Researcher: The target is a bacterial AraC family transcriptional regulator: MSAKLMLNERHSLSEISFVEIVVWRLPLPLSGSHHDFKYRLALIVNGRCVLRYDNEAGKGDHRHKGEEEIPYFFTTPQALLYDFWQNVDNWRP

The starting minibinder is: EEEELEFDNEEDEILHIAMKGAMFIARYGRYFKEDIREKSFEVFTKNEINEEAEELLKELFKSSGNEEKLRKNFKKLIKYIRRLLR

Here is the predicted structure of the unmutated complex.
């Protein structure tokens, strides 16, 4: 079984902002992970990533708000996407 | 805009649809009453999407770029979720 691309989307929010969403379902969990997903969700504003949820770097499930790195409690990919978009909707410069 | 993805099994297709549904509710749910928003989230996070819900979501996703069709399909989704609350 190979990794399956579950979502690969880019959503323009304004002339200077967009969201990128990539989610994979893996045949085996990443090292140290309790689930089968690999993901990168990002809000880009003026060329800078201002919010990010990812687990690609071997650091487990985490999110970034600016320079702050915060552990993220993953349950389902649906909840992950919901949580991310809520933060996007609430984001203020 | 978004990439069309194809799945060779029903489980992955249902999950894909559920993930897109969760994003739609998160993105547009501020226009819904809170009980509708919460119930919709419950349905999509539990992967309990039946055939009716699946068809409603597929039609909703096809409505991108057509405001009249989008509004019509939002109303259908809300009506479906209200039935679940009764």
């Amino acid at each position: 079984m190979s990794a399956k691309l579950m979502l690969n989307e880019r959503h323009s929010l304004s002339e200077i902002s967009f969201v990128e969403i990539v989610v994979w379902r893996l045949p085996l969990p990443l090292s140290g992970s309790h689930h089968d997903f690999k993901y990168r969700l990002a809000l880009i504003v003026n060329g800078r990533c201002v919010l990010r949820y990812d687990n690609e770097a071997g650091k487990g499930d985490h999110r970034h708000k600016g320079e702050e790195e915060i552990p993220y409690f993953f349950t389902t990919p649906q909840a992950l996407l919901y949580d991310f978009w809520q933060n996007v909707d609430n984001w203020r410069p | 805009e978004e990439e069309e993805l194809e799945f060779d099994n029903e489980e992955d297709e249902i999950l894909h649809i559920a993930m897109k549904g969760a994003m739609f509710i998160a993105r547009y749910g501020r226009y819904f009453k809170e009980d509708i928003r919460e119930k919709s989230f419950e349905v999509f996070t539990k992967n309990e999407i039946n055939e009716e819900a699946e068809e409603l979501l597929k039609e909703l996703f096809k409505s991108s770029g057509n405001e009249e069709k989008l509004r019509k399909n939002f109303k259908k989704l809300i009506k479906y979720i209200r039935r679940l609350l009764r």

Modeller: All structures and outcomes here are computed predictions, not experimental measurements.

Researcher: The binder's loop residue L5 touches target L5, M6 and L7. In helix 1, A18 touches target Q78, and A26 target Y82 and W85. How do L to F at position 5, A to L at 18 and A to G at 26 compare with the start?

Modeller: This variant probably outperforms it by far, and becomes the best design so far. Binder F5 adds target N8, L18 keeps target Q78, and G26 only grazes the surface. Glycine may let the helix settle closer, since binder I25 now meets target Y82, but no mutation can be credited alone.

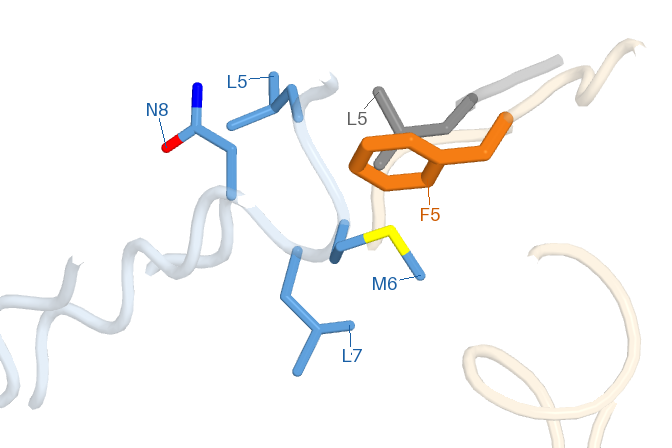
L to F at position 5 beside target L5 to N8, with the old side chain gray, the new orange and target residues blue. Here and below, any dashes link polar atoms that lie close in one sampled model; the text counts only contacts that most of the models share.

Researcher: In helix 1, M19 nestles among target M6, L7, V23, P77 and L81, and M23 touches target L7, L81 and W85. In helix 2, F44 has a backbone hydrogen bond to target Q78. Good or bad for binding: M to L at position 19, M to S at 23 and F to Q at 44?

Modeller: Very bad, by prediction. Leucine misses target M6 and V23, and glutamine makes no lasting contact. Serine hydrogen-bonds to target E9 and W85, which probably cannot repay the lost hydrophobic packing.

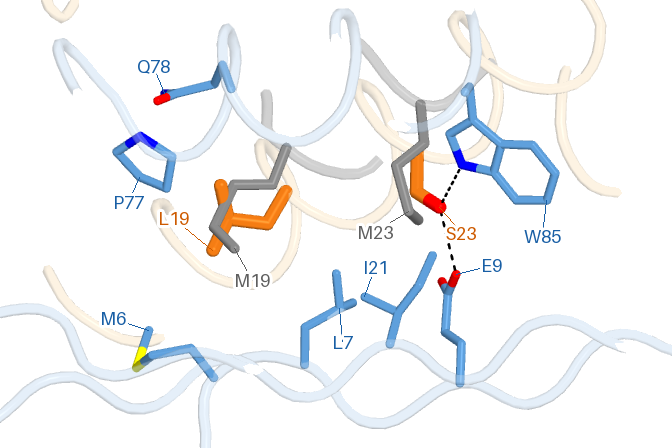
M to L at position 19 and M to S at 23, near target M6, L7, E9 and W85.

Researcher: Binder F5 lies along target L5 to N8, and M19 fills its hydrophobic pocket. Gain, loss or no change from F to Y at position 5 and M to R at 19?

Modeller: A large predicted loss. No reliable binding arrangement emerges, though burying arginine's charge among nonpolar residues is a plausible cause.

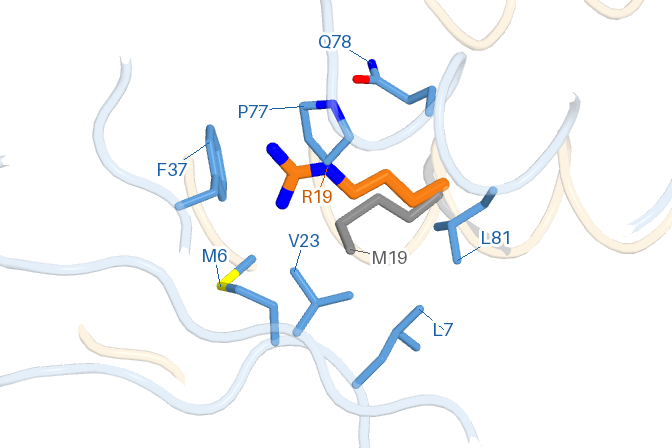
M to R at position 19, overlaid on the earlier pose near target M6, V23 and L81.

Researcher: The binder's terminal E1 grazes target R10 and H11, and A22 in helix 1 touches target Q78. If E to D at position 1 and A to I at 22 were the only differences, would binding stay the same?

Modeller: No, it is predicted to increase, and this becomes the best design so far. Aspartate has no stable contact, while isoleucine reaches target L81 as well as Q78, and binder M23 gains target E9 and I21. The larger hydrophobic side chain probably fills spare room, though its effect is not isolated.

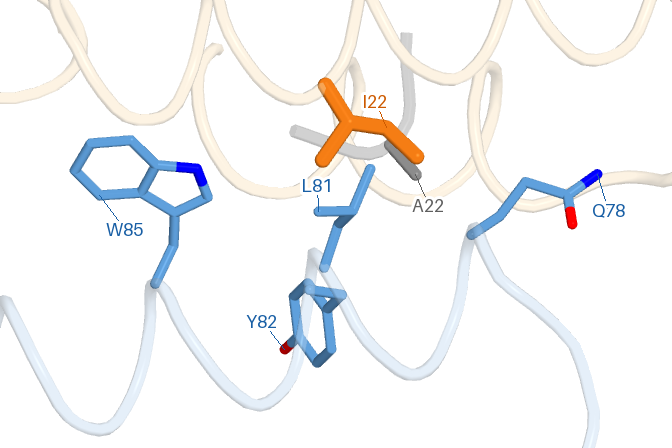
A to I at position 22, beside target Q78, L81, Y82 and W85.

Researcher: In helix 1, D12 forms salt bridges with target K4 and R25, and M19 occupies the pocket. F41 in helix 2 rests on target Y82. Consider D to Q at position 12, M to W at 19 and F to I at 41. Do they raise, lower or preserve binding?

Modeller: They lower predicted binding sharply. Isoleucine keeps target Y82, but glutamine loses both salt bridges, and tryptophan reaches target F37 and Q78 while missing V23. Lost charge pairing and an ill-fitting ring may both contribute.

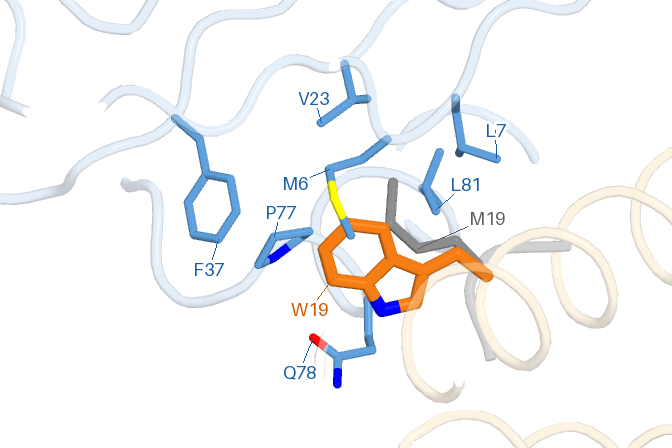
M to W at position 19, among target M6, V23, F37 and L81.

Researcher: Binder I22 touches target Q78 and L81, and M23 touches target L7, E9, I21 and W85. Is I to G at position 22 with M to S at 23 a downgrade?

Modeller: Yes, a large predicted downgrade. Both small residues merely skim the target, suggesting that this face of helix 1 needs hydrophobic bulk.

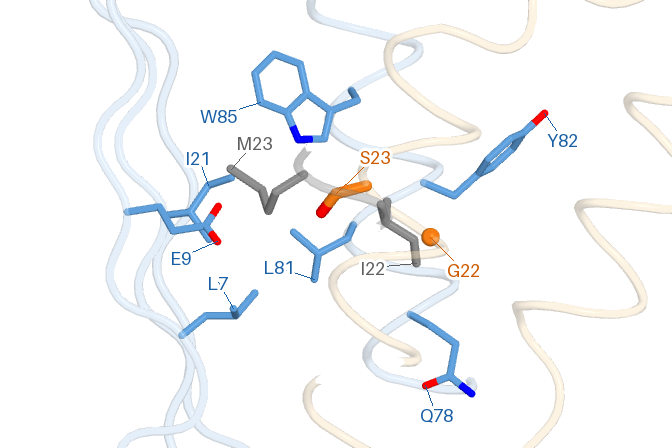
I to G at position 22 and M to S at 23, near target L7, L81 and W85.

Researcher: Binder F5 now rests on target L5 and L7, and R27 in helix 1 hydrogen-bonds to target H11. How do F to D at position 5 and R to Y at 27 compare with the best design so far?

Modeller: They probably underperform it by far. Tyrosine meets target H11, S12, L13 and W85, but aspartate makes no lasting contact. Uncovering the target's nonpolar strand residues may outweigh the gains.

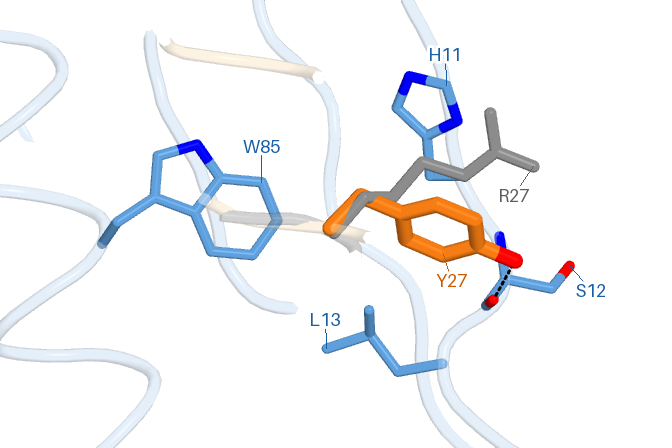
R to Y at position 27, beside target H11, S12, L13 and W85.

Researcher: Binder F41 touches target Y82, and loop residue K46 has a backbone hydrogen bond to target Q78. Good or bad: F to Y at position 41 and K to F at 46?

Modeller: Bad for predicted binding. Tyrosine keeps the packing, but the bond at 46 disappears, as do those from binder R37 and E38 to target Q86 and Y82. Helix 2 may sit less snugly.

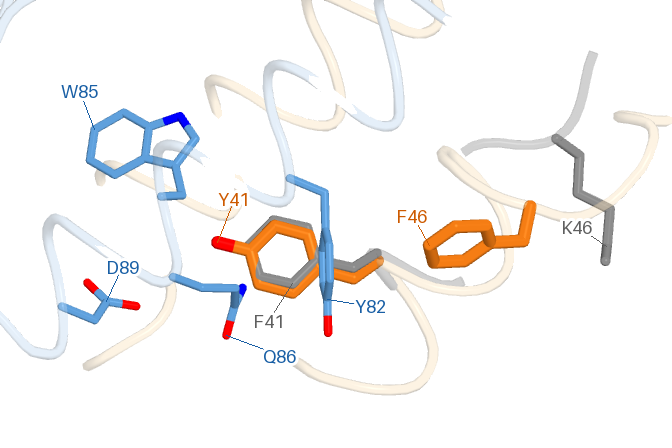
F to Y at position 41 and K to F at 46, with target Y82, W85, Q86 and D89.

Researcher: Binder F5 covers target L5 and L7, M19 fills the pocket, and R27 bonds to target H11. Gain, loss or no change from F to I at position 5, M to V at 19 and R to L at 27?

Modeller: A predicted loss. Isoleucine leaves the strand, valine misses target M6 and V23, and leucine touches target H11 and W85 without a hydrogen bond. Hydrophobicity seems insufficient without reach.

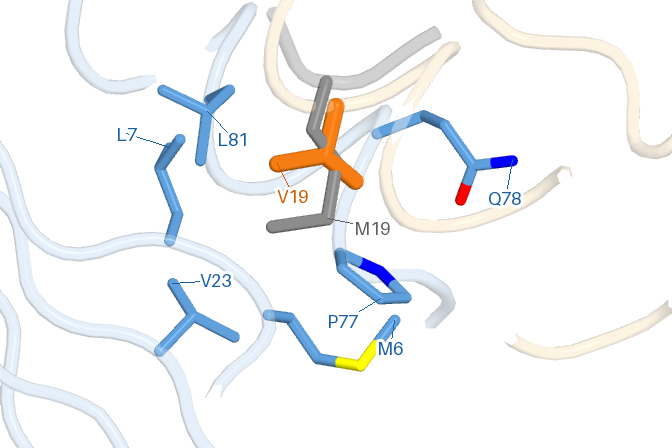
M to V at position 19, among target M6, L7, V23 and L81.

Researcher: In helix 2, R37 hydrogen-bonds to target Q86 and pairs with target D89, while F44 grazes target Q78. With only R to L at position 37 and F to R at 44, would binding stay the same?

Modeller: No, it is expected to fall steeply. Neither new residue holds the target, and binder E38, T45 and K46 lose contacts too. Removing the salt bridge may loosen the whole helix.

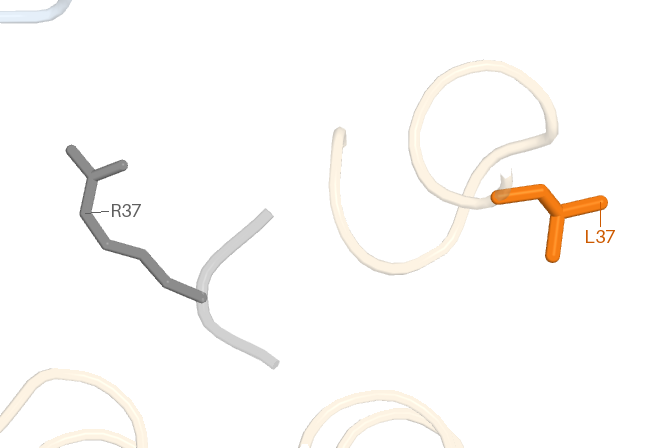
R to L at position 37, with the old binder overlaid on the new pose.

Researcher: Binder M19 sits in the pocket, T45 in helix 2 touches target Q78, and loop residue N47 brushes target T76 and Q78. Do M to E at position 19, T to N at 45 and N to L at 47 raise, lower or preserve binding?

Modeller: They greatly lower predicted binding, leaving the binder's placement uncertain. As with arginine, the pocket probably disfavors a buried charge.

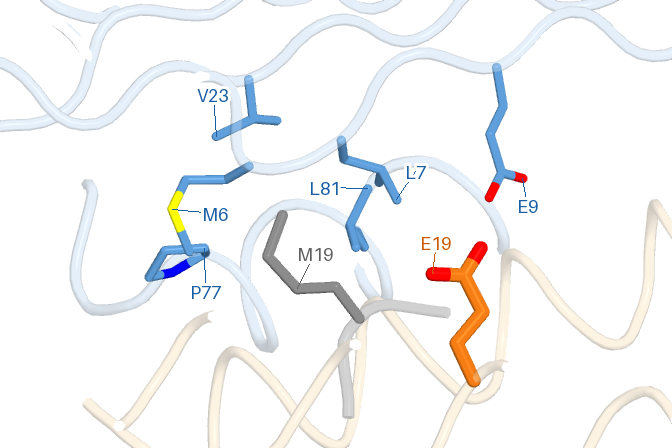
M to E at position 19, overlaid on the earlier pose near target M6, V23 and L81.

Researcher: Binder D12 pairs with target K4 and R25, and K20 in helix 1 grazes target L7 and E9. Is D to P at position 12 with K to R at 20 a downgrade?

Modeller: Yes, a predicted downgrade. Proline forfeits both salt bridges, the likely cause, while arginine only brushes target L7.

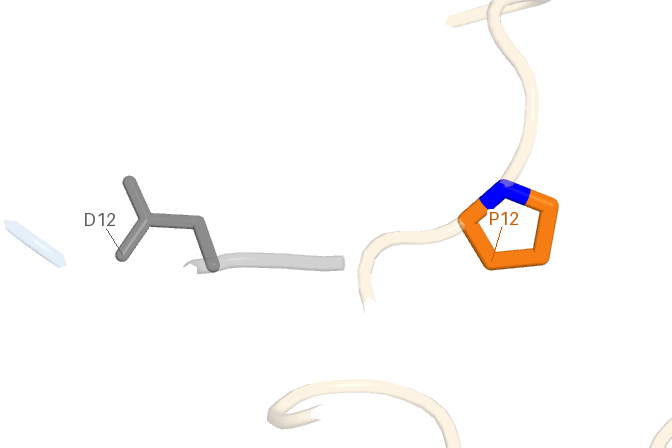
D to P at position 12, with the old binder overlaid on the new pose.

Researcher: Binder M19 reaches target V23 in the pocket, while K20 skims target L7 and E9. How do M to F at position 19 and K to R at 20 fare?

Modeller: They probably fall far below the best design so far. Arginine stays peripheral, phenylalanine misses target V23, and binder L15 loses target F37 and P77. A rigid ring seems unable to follow methionine's flexible path.

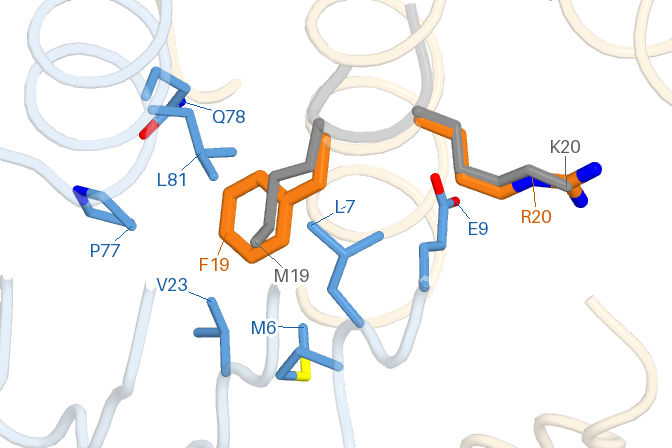
M to F at position 19 and K to R at 20, near target L7, E9, V23 and P77.

Researcher: Binder G26 grazes target W85, and T45 rests on target Q78. Good or bad: G to L at position 26 and T to R at 45?

Modeller: Bad, as modelled. Leucine meets target L81, Y82 and W85, and arginine has a backbone hydrogen bond to target Q78, but binder F7, D12 and L15 each lose a contact. Added bulk may shift helix 1.

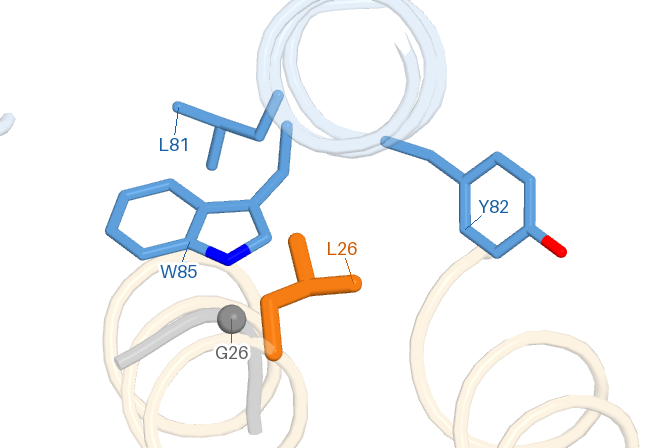
G to L at position 26, beside target L81, Y82 and W85.

Researcher: In the binder's opening loop, E3 has no stable contact, and F7 touches target K4 and M6. Gain, loss or no change from E to A at position 3 and F to W at 7?

Modeller: A predicted loss. Alanine stays free and tryptophan keeps the same partners, so local contacts do not explain it, although distant binder R37, E38 and K46 lose hydrogen bonds.

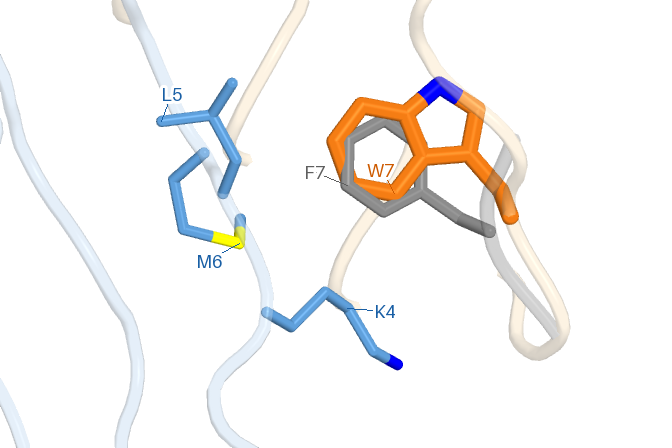
F to W at position 7, beside target K4, L5 and M6.

Researcher: Binder loop residue N9 brushes target K4, and R27 bonds to target H11. With only N to Q at position 9 and R to T at 27, would binding stay the same?

Modeller: Yes, predicted binding stays about the same, and neither mutation is kept. Glutamine still brushes target K4 and threonine bonds to target H11, suggesting that arginine's charge is dispensable here.

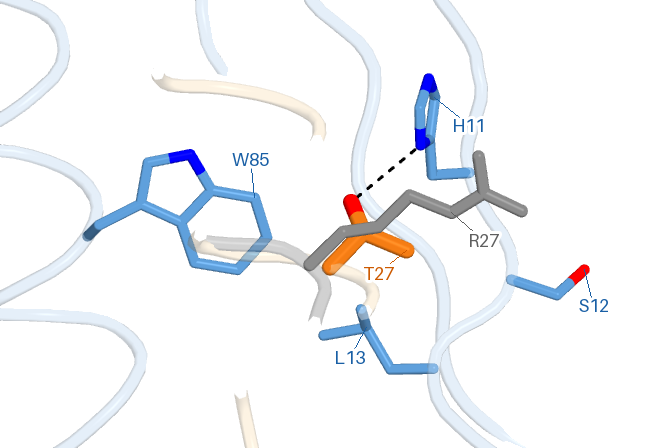
R to T at position 27, beside target H11, S12, L13 and W85.

Researcher: Binder loop residue D8 pairs with target K4, and H16 in helix 1 hydrogen-bonds to the backbone of target M6. Do D to P at position 8 and H to R at 16 raise, lower or preserve binding?

Modeller: They lower predicted binding. Arginine bonds to the backbone of target L5 and M6, but the salt bridge goes, and binder F5 and F7 lose packing. Proline may distort the loop.

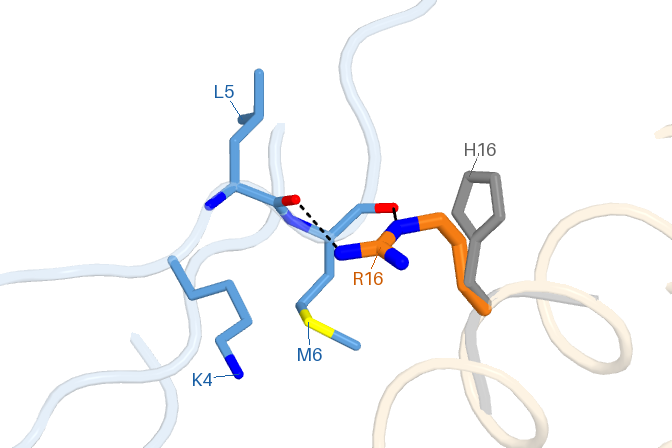
H to R at position 16, beside target K4, L5 and M6.

Researcher: Binder D12 bridges target K4 and R25, and F44 skims target Q78. Is D to L at position 12 with F to L at 44 a downgrade?

Modeller: Yes, a large one by prediction. Binder L12 touches only target M6, and L44 has no lasting contact. Leucine cannot pair with those positive charges, which probably contributes.

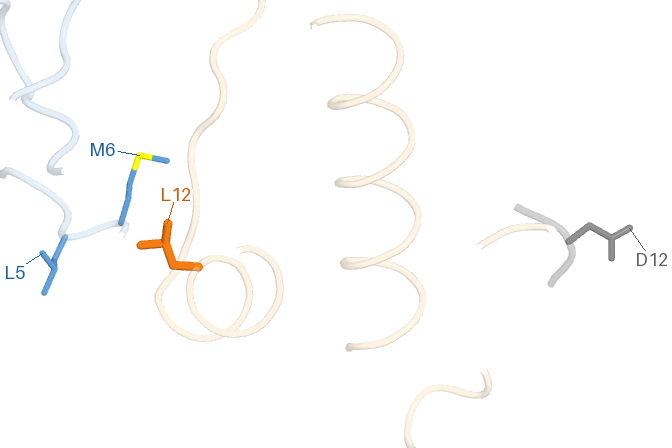
D to L at position 12 near target L5 and M6, with the old binder overlaid on the new pose.

Researcher: Binder G26 grazes target W85, and E38 in helix 2 hydrogen-bonds to target Y82. How do G to P at position 26 and E to W at 38 compare with the best design so far?

Modeller: They probably underperform it by a wide margin. Proline touches target W85 and tryptophan target Y82, but hydrogen bonds to target Y82 and Q86 vanish. Proline may also bend helix 1.

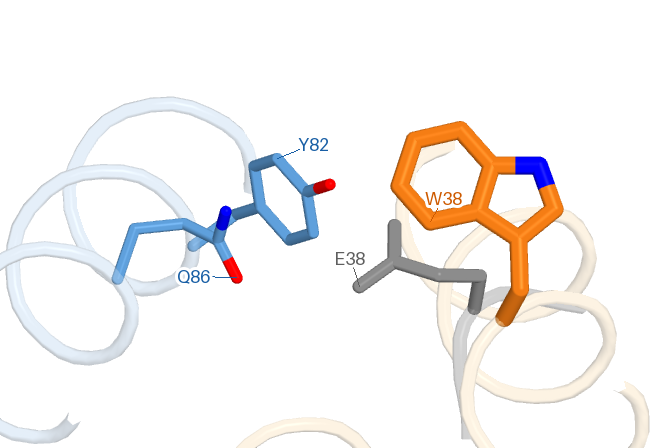
E to W at position 38, beside target Y82 and Q86.

Researcher: Which design is best overall?

Modeller: The one carrying E to D at position 1, L to F at 5, A to L at 18, A to I at 22 and A to G at 26, predicted to bind far better than the start: DEEEFEFDNEEDEILHILMKGIMFIGRYGRYFKEDIREKSFEVFTKNEINEEAEELLKELFKSSGNEEKLRKNFKKLIKYIRRLLR

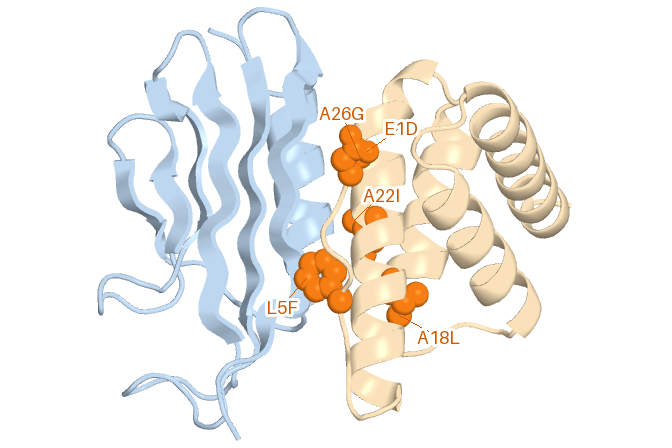
The final complex, with the target pale blue, the binder pale orange and side chains that differ from the start as orange spheres.

Researcher: What does this target want from a binder?

Modeller: The predictions favor a hydrophobic face on helix 1. Flexible M19 reaches target V23, flanked by binder L15, I22 and M23, with a small residue at 26. Binder F5 and F7 cover the target's strand from K4 to L7.

Around that core, they favor polar partners: binder D12 for target K4 and R25, binder R37 for target Q86 and D89, and hydrogen bonds from binder H16, E38 and position 27 to target M6, Y82 and H11, respectively.

Since the mutations come in groups, each preference is an inference. The predictions disfavor charged, branched or aromatic replacements at 19, tiny residues at 22 and 23, losing the charge at 12 or 37, and proline at 8, 12 or 26.